Refining a nanobody against a family IIIA HAD phosphatase

The binder covered a largely nonpolar patch of helices and adjoining loops on its target, a family IIIA HAD phosphatase from Pseudomonadota. All structures and binding effects here were computed, not measured, and could be mistaken.

Target sequence: MMSALLRFVGIRPTVAPTFARESLPATQRATRWALQRAPRGPVLMLDIDGVLHPGQSGTLIYLPLLETWLRTHPDVDVVISSNWRETHTLDELRNFFSIELRERVIGCTPVLPDCTRLDEILCVVREYGVTQWAALDDRVQEFPDTRRLVATEYLDGLTGESLLQLTRVMWAAP

Starting nanobody: QVQLQESGGGLVQAGGSLRLSCAASGSVTSKDAMGWYRQAPGKQREFVAISLGDVTLYAGSVKGRFTISRDNAKNTVYLQMNSLEPEDTAVYYCNVITRTGQYWGQGTQVTVSA

Modelled complex:
Amino acid sequence: MMSALLRFVGIRPTVAPTFARESLPATQRATRWALQRAPRGPVLMLDIDGVLHPGQSGTLIYLPLLETWLRTHPDVDVVISSNWRETHTLDELRNFFSIELRERVIGCTPVLPDCTRLDEILCVVREYGVTQWAALDDRVQEFPDTRRLVATEYLDGLTGESLLQLTRVMWAAP
Amino acid sequence: QVQLQESGGGLVQAGGSLRLSCAASGSVTSKDAMGWYRQAPGKQREFVAISLGDVTLYAGSVKGRFTISRDNAKNTVYLQMNSLEPEDTAVYYCNVITRTGQYWGQGTQVTVSA
């Protein structure tokens, strides 16, 4: 319980990449954000609440289903787009995953005040030149462009249909 | 609450086939995940196959040799294992994921002799 109080988010991008100079002051770009490594392949932008469990239950009951999809798509790296990145370090987020999958969780999207979830995702896409990606997320209102969104229902979370759509969207032609 | 009963394990020569069954009792629907994991001696439990609605997924090591199928009227999942290799020797566990929990069977031994 007490561990759920305000925690410093220990996700440690060391330096904001140059992508931020068009939307942020240079000093913020220099100190703010980066992935732990560049993506090696397609990127899954992963929400947690309303995706890996119903609502905000915190159970992660559907994480094994996502892990099964990841095991059958070994080239996909994961970037956490969830609000959980504001209350958990990257190491804490990685530790929820099975050991062999942890290295494929390569970072989090930047936290950008007054921007949509899609804006935060697009910073990753632009900075790292990501050509194939999909977002798995229940917050449709946060995606002014939904072409790369696999939307879940908040109270349901991940379903078999979600996984079918994830495959279709991830490898859809630009 | 879900109870799972596996059957169909046994001893088979390399190149042979076996079919595993897992019957679920309790609240399981076609929207719930049913699948198979295995654990070889001295190794961690590993994913084999899963069926969830229209989705089937396989571990790379078994793809093309194993087939998962499901009879929703009997609440039963099957694993057809063909072209068995000694490396397939393991205890095979039925697994079910519902909205309320994850459930495991007691396991059935599969032994593939050279």
């Amino acid at each position: 319980m007490m561990s759920a109080l305000l925690r410093f988010v220990g996700i440690r991008p060391t330096v904001a990449p140059t992508f931020a100079r068009e939307s942020l002051p240079a000093t913020q770009r220099a100190t703010r954000w980066a992935l732990q490594r560049a993506p090696r392949g397609p990127v899954l932008m992963l929400d947690i609440d309303g995706v890996l469990h119903p609502g905000q239950s915190g159970t992660l009951i559907y994480l094994p289903l996502l892990e099964t999809w990841l095991r059958t798509h070994p080239d996909v790296d994961v970037v956490i787009s969830s609000n959980w990145r504001e209350t958990h370090t990257l190491d804490e987020l990685r530790n929820f995953f099975s050991i062999e999958l942890r290295e494929r969780v390569i970072g989090c999207t930047p936290v950008l005040p007054d921007c949509t979830r899609l804006d935060e995702i697009l910073c990753v896409v632009r900075e790292y030149g990501v050509t194939q990606w999909a977002a798995l997320d229940d917050r449709v209102q946060e995606f002014p462009d939904t072409r790369r969104l696999v939307a879940t229902e908040y109270l349901d979370g991940l379903t078999g249909e979600s996984l079918l759509q994830l495959t279709r969207v991830m490898w859809a032609a630009p | 609450q879900v109870q799972l009963q596996e059957s169909g394990g046994g001893l088979v020569q390399a190149g042979g086939s076996l079919r595993l069954s897992c019957a679920a009792s309790g609240s399981v629907t076609s929207k719930d995940a049913m699948g198979w994991y295995r654990q070889a001696p001295g190794k961690q439990r590993e994913f084999v196959a899963i069926s969830l609605g229209d989705v089937t997924l396989y571990a790379g090591s078994v793809k093309g040799r194993f087939t998962i199928s499901r009879d929703n009227a009997k609440n039963t999942v099957y694993l057809q294992m063909n072209s068995l290799e000694p490396e397939d020797t393991a205890v095979y566990y039925c697994n079910v994921i519902t909205r309320t929990g994850q459930y495991w069977g007691q396991g059935t031994q599969v032994t593939v002799s050279a």

Residues are numbered sequentially along each chain, without an antibody numbering scheme. Initially, the binder's CDR2 residues Leu52, Val55 and Leu57 and framework Phe47 lay across target Leu65, Thr68, Trp69, Thr72, Thr159, Gly160 and Leu164. Ile97 of CDR3 rested against target Ile61, Tyr62, Pro64 and Leu65.

1. When given glycine 101 to proline, the binder was predicted to bind far worse than the start. This CDR3 glycine had only grazed target Ile61, and the variant could not be placed reliably on the target. Proline may have restricted a backbone shape that the loop needed.

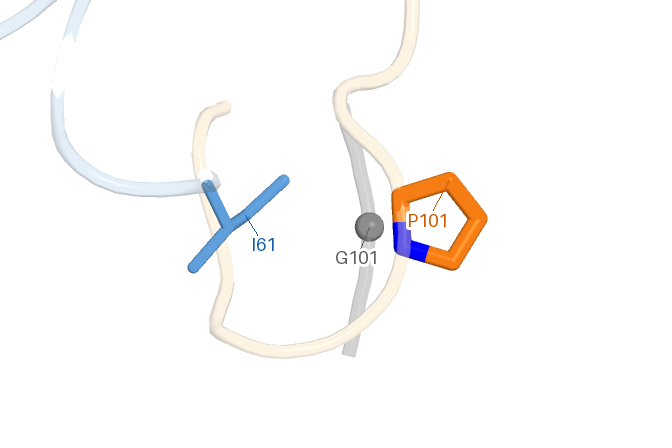
Glycine 101 to proline near target Ile61, overlaid on the earlier pose, with the old residue gray, the new one orange and the target blue. Throughout, dashed lines are the polar contacts of just the one model drawn; the text goes by what most predictions agree on, which may be fewer bonds.

2. The variant combining alanine 33 to valine, isoleucine 97 to valine and glutamine 102 to tyrosine was predicted to be strongly affinity-lowering. It shortened the well-packed Ile97 while enlarging CDR1 Ala33, near target Leu65, and CDR3 Gln102, near target Ile61 and Pro64. No dependable complex emerged, and no single substitution could be blamed.

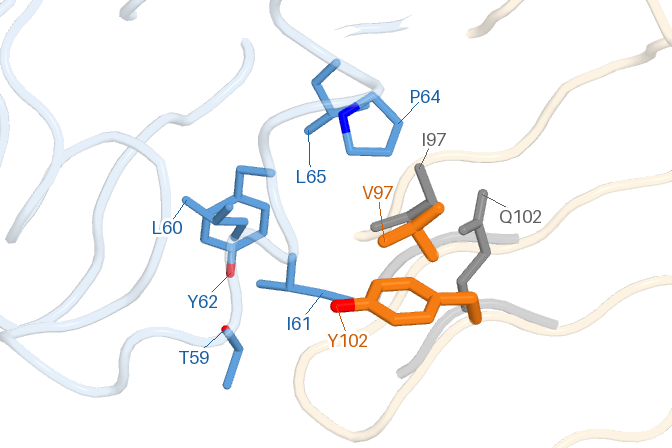
Isoleucine 97 to valine and glutamine 102 to tyrosine on the earlier pose, beside target Ile61, Tyr62, Pro64 and Leu65.

3. With valine 55 to isoleucine and arginine 99 to glutamate in place, the binder fell far below the running best in predicted affinity. Val55 had contacted target Gly160 and Leu164, while CDR3 Arg99 sat loosely near target Asp156. Reversing the charge beside that aspartate may have caused repulsion, though the variant's placement was uncertain.

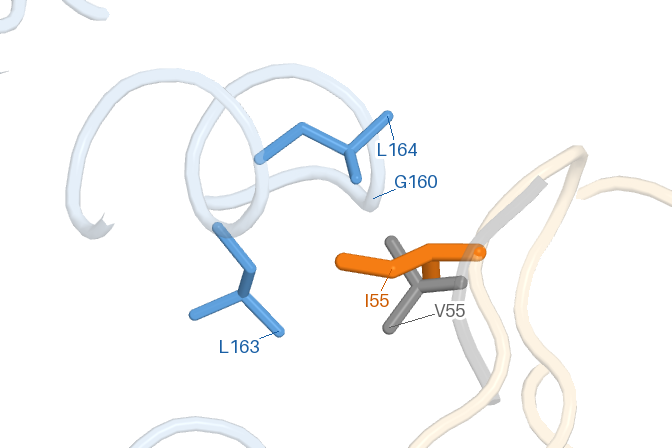
Valine 55 to isoleucine beside target Gly160, Leu163 and Leu164.

4. Given isoleucine 97 to methionine, the binder was expected to bind worse, leaving the start as the running best. No trustworthy pose was found. A flexible, unbranched chain perhaps fitted target Ile61, Tyr62, Pro64 and Leu65 less snugly than isoleucine had.

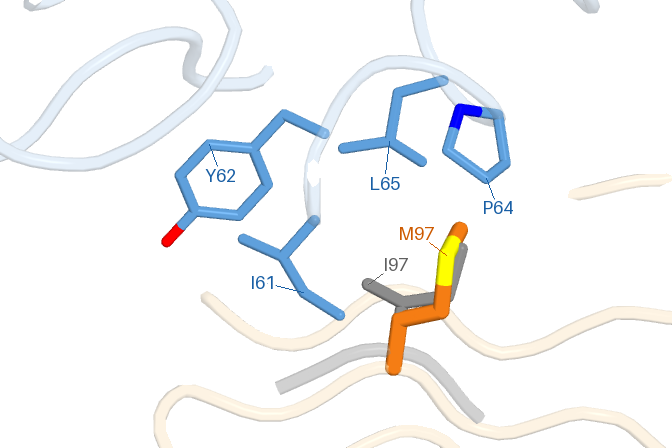
Isoleucine 97 to methionine on the earlier pose, beside target Ile61, Tyr62, Pro64 and Leu65.

5. The variant pairing leucine 52 to phenylalanine with isoleucine 97 to valine was predicted to be affinity-enhancing and became the running best. Phe52 kept leucine's contacts with target Leu65, Thr159 and Gly160 and also reached Leu163, whereas Val97 lost target Pro64. The larger ring plausibly supplied the gain, although the two substitutions were not separated.

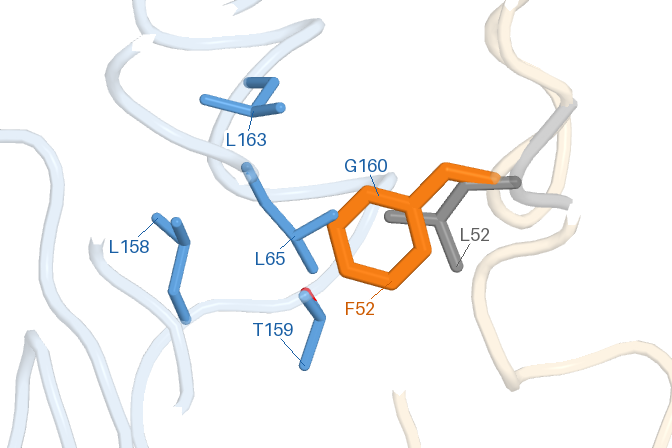
Leucine 52 to phenylalanine among target Leu65, Leu158, Thr159, Gly160 and Leu163.

6. With phenylalanine 52 to asparagine, valine 97 to methionine and arginine 99 to lysine, the binder was predicted to underperform the running best by a wide margin. Phe52 had covered nonpolar surface, and Arg99 had by now formed a hydrogen bond to the backbone of target Leu155 and a salt bridge with Asp156. Polar asparagine and the shorter lysine may have weakened both regions, but no reliable model was available to check.

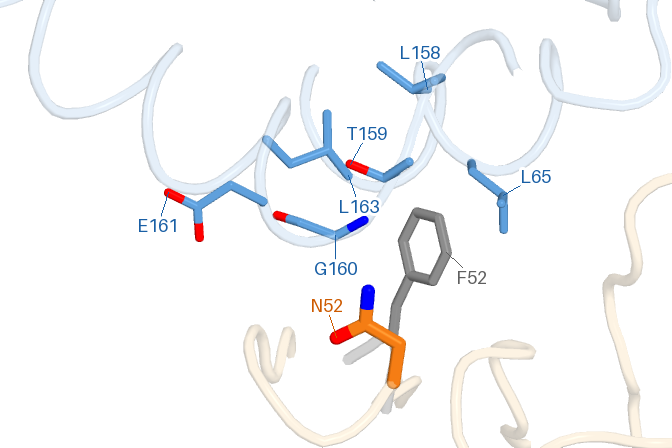
Phenylalanine 52 to asparagine on the earlier pose, near target Leu65, Gly160 and Leu163.

7. When given arginine 99 to alanine alone, the binder was predicted to bind worse. Alanine lost the hydrogen bond to target Leu155 and the salt bridge with Asp156, and merely brushed Pro54, Ile61 and Tyr62. This suggested that arginine's long, charged side chain served as a polar anchor.

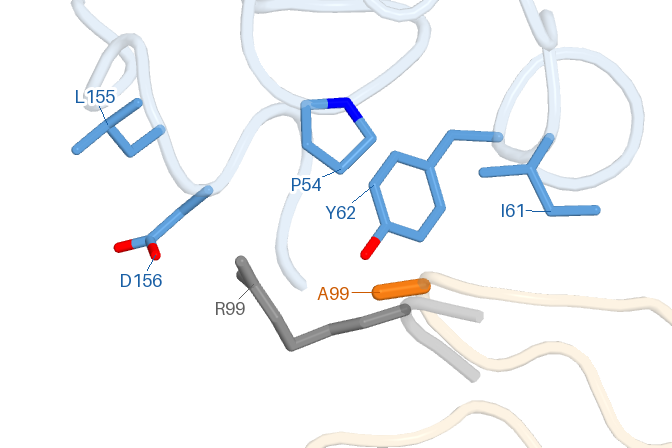
Arginine 99 to alanine near target Pro54, Ile61, Tyr62, Leu155 and Asp156.

8. The variant carrying aspartate 32 to serine, valine 55 to isoleucine and valine 97 to isoleucine was computed to be affinity-enhancing, and all three were carried forward. Ile55 added target Leu163 to its contacts with Gly160 and Leu164, and the restored Ile97 regained target Pro64. CDR1 position 32 made no lasting contact before or after, so fuller nonpolar packing seemed the likeliest explanation.

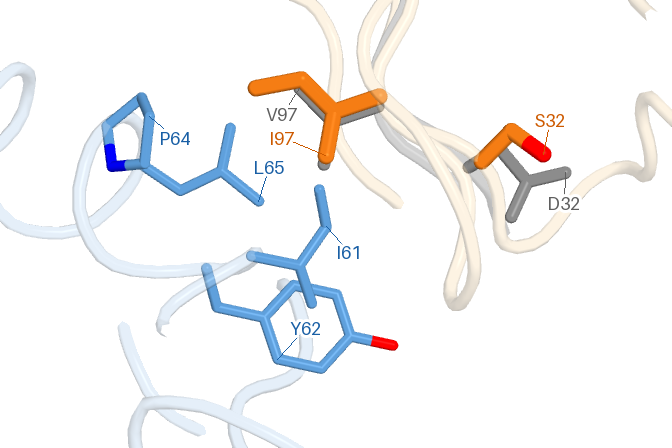
Valine 97 to isoleucine and aspartate 32 to serine, with target Ile61, Tyr62, Pro64 and Leu65.

9. With alanine 33 to leucine, phenylalanine 52 to asparagine and glycine 101 to proline in place, the binder trailed far behind the running best in predicted binding. Ala33 had settled against target Leu65, and Phe52 had extended its reach to target Leu158. The variant found no convincing pose. Crowding at 33, loss of the ring and a stiffer CDR3 could each have contributed.

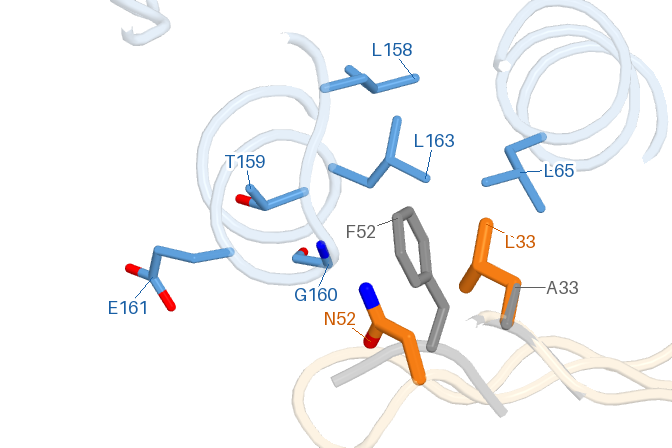
Phenylalanine 52 to asparagine and alanine 33 to leucine on the earlier pose, near target Leu65, Leu158 and Leu163.

10. Given isoleucine 97 to methionine in this newer background, the binder was expected to bind far worse. Methionine retained target Pro64 and Leu65 but let go of Ile61 and Tyr62, and binder Phe52 lost target Leu158. Since both side chains are hydrophobic, shape apparently mattered here.

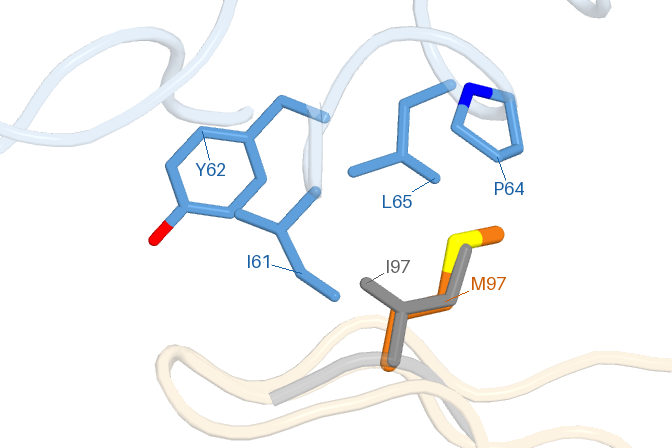
Isoleucine 97 to methionine beside target Ile61, Tyr62, Pro64 and Leu65.

11. The variant with isoleucine 50 to tryptophan and phenylalanine 52 to leucine was predicted to be strongly affinity-lowering. CDR2 Ile50 had lightly touched target Leu65 and Thr68. Tryptophan may have been too bulky there, while leucine probably gave up some of the ring's reach, but the complex was too uncertain to tell.

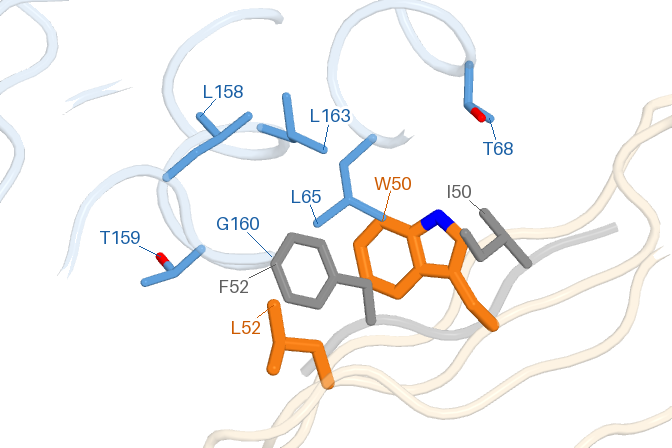
Phenylalanine 52 to leucine and isoleucine 50 to tryptophan near target Leu65, Thr68, Leu158 and Leu163.

12. With isoleucine 97 to glutamine in place, the binder was predicted to fall well short of the running best, a large loss. No credible binding arrangement emerged. A polar amide was presumably a poor replacement for branched hydrocarbon against target Ile61, Tyr62, Pro64 and Leu65, since burying an amide without hydrogen-bond partners is costly.

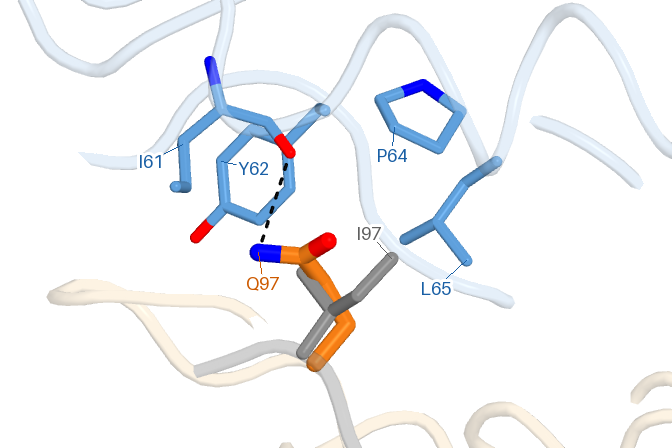
Isoleucine 97 to glutamine beside target Ile61, Tyr62, Pro64 and Leu65.

13. When given tyrosine 58 to phenylalanine, threonine 98 to tyrosine and glycine 101 to serine, the binder was predicted to bind far worse. CDR2 Tyr58 had only skimmed target Thr72, CDR3 Thr98 target Ile61 and Tyr62, and Gly101 target Ile61. The variant could not be positioned with confidence, and these marginal contacts did not explain the loss.

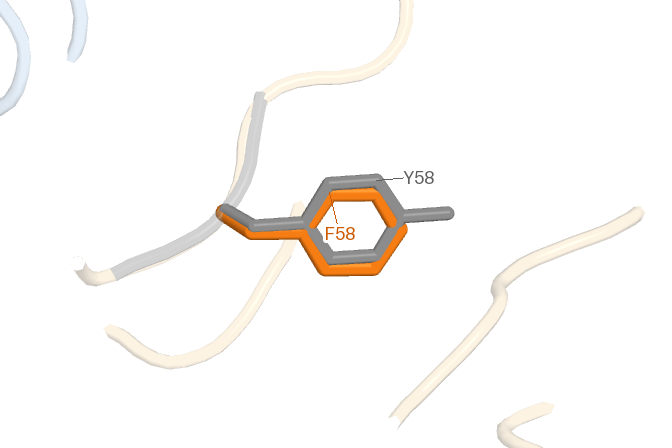
Tyrosine 58 to phenylalanine on the earlier pose, with no target residue near enough to draw.

14. The variant combining alanine 33 to tryptophan, phenylalanine 52 to tryptophan and glycine 101 to tyrosine was computed to be strongly affinity-lowering. Trp33 spread from target Leu65 onto Thr159, Gly160 and Leu163, while Trp52 held only Thr159 and Gly160, suggesting that the rings competed for one surface. Tyr101 still just grazed target Ile61. Binder Ile55 traded target Leu163 for Glu161, and binder Leu57 lost target Thr68, although binder Asp54 escaped the like charge of Glu161.

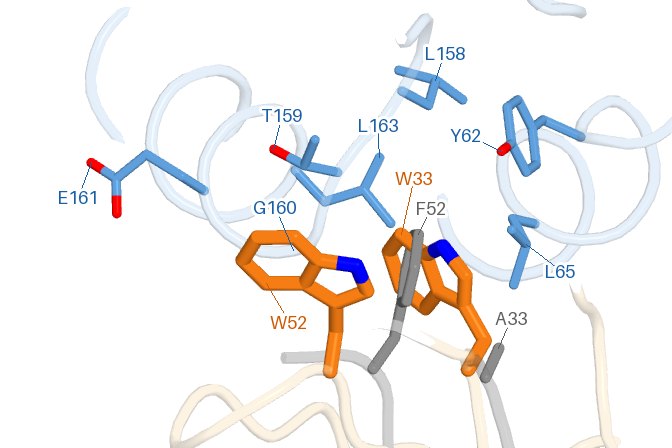
Phenylalanine 52 to tryptophan and alanine 33 to tryptophan near target Leu65, Thr159, Gly160 and Leu163.

15. With phenylalanine 52 to tryptophan alone, the binder was predicted to outperform the running best, and the substitution was kept. Trp52 preserved the contacts with target Leu65, Leu158, Thr159, Gly160 and Leu163 and added Tyr62. The broader ring apparently suited this patch, so the previous variant's loss probably arose from its accompanying substitutions or their interplay with Trp52.

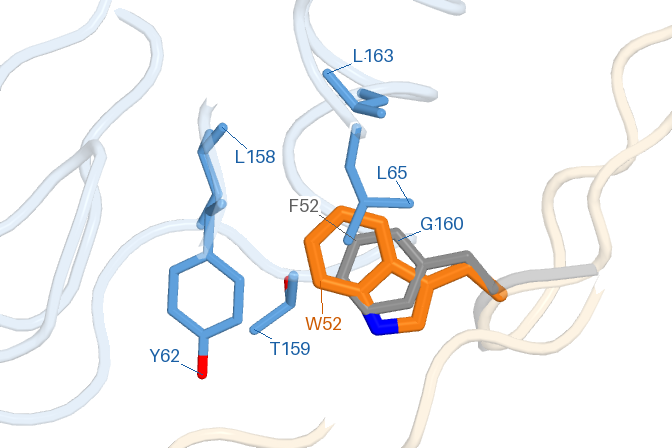
Phenylalanine 52 to tryptophan among target Tyr62, Leu65, Leu158, Thr159, Gly160 and Leu163.

That variant was the best overall and was predicted to bind far better than the start, with a confidently modelled interface. Its net substitutions were aspartate 32 to serine, leucine 52 to tryptophan and valine 55 to isoleucine.

Final nanobody: QVQLQESGGGLVQAGGSLRLSCAASGSVTSKSAMGWYRQAPGKQREFVAISWGDITLYAGSVKGRFTISRDNAKNTVYLQMNSLEPEDTAVYYCNVITRTGQYWGQGTQVTVSA

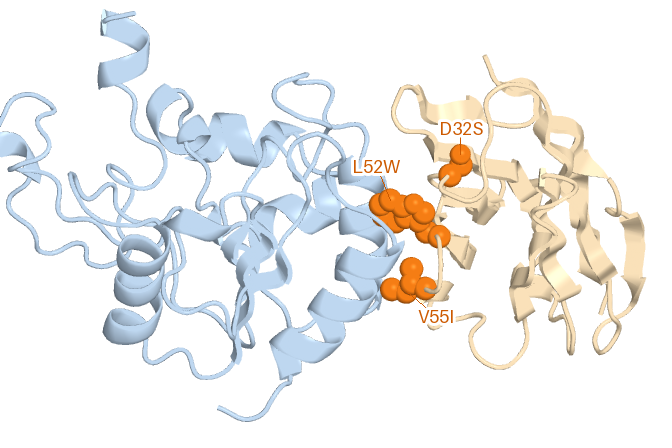
The final complex, with the target pale blue, the binder pale orange and side chains that differ from the start as orange spheres.

The predictions favored a hydrophobic binder face with a polar anchor. Position 52 did best with a large aromatic ring spanning target Tyr62, Leu65, Leu158 to Gly160, and Leu163. The best design had branched isoleucines at 97, against target Ile61, Tyr62, Pro64 and Leu65, and at 55, against target Gly160, Leu163 and Leu164. Arg99 anchored it to target Leu155 and Asp156. Binder Phe47 and Leu57 covered the helix around target Thr68 but were never varied, nor was Asp54, which remained near the like-charged target Glu161.

The predictions disfavored methionine or glutamine at binder position 97, alanine at 99 and proline at 101. Asparagine at 52 and extra bulk at 33 or 50 also looked worth avoiding, though they were tried only alongside other substitutions.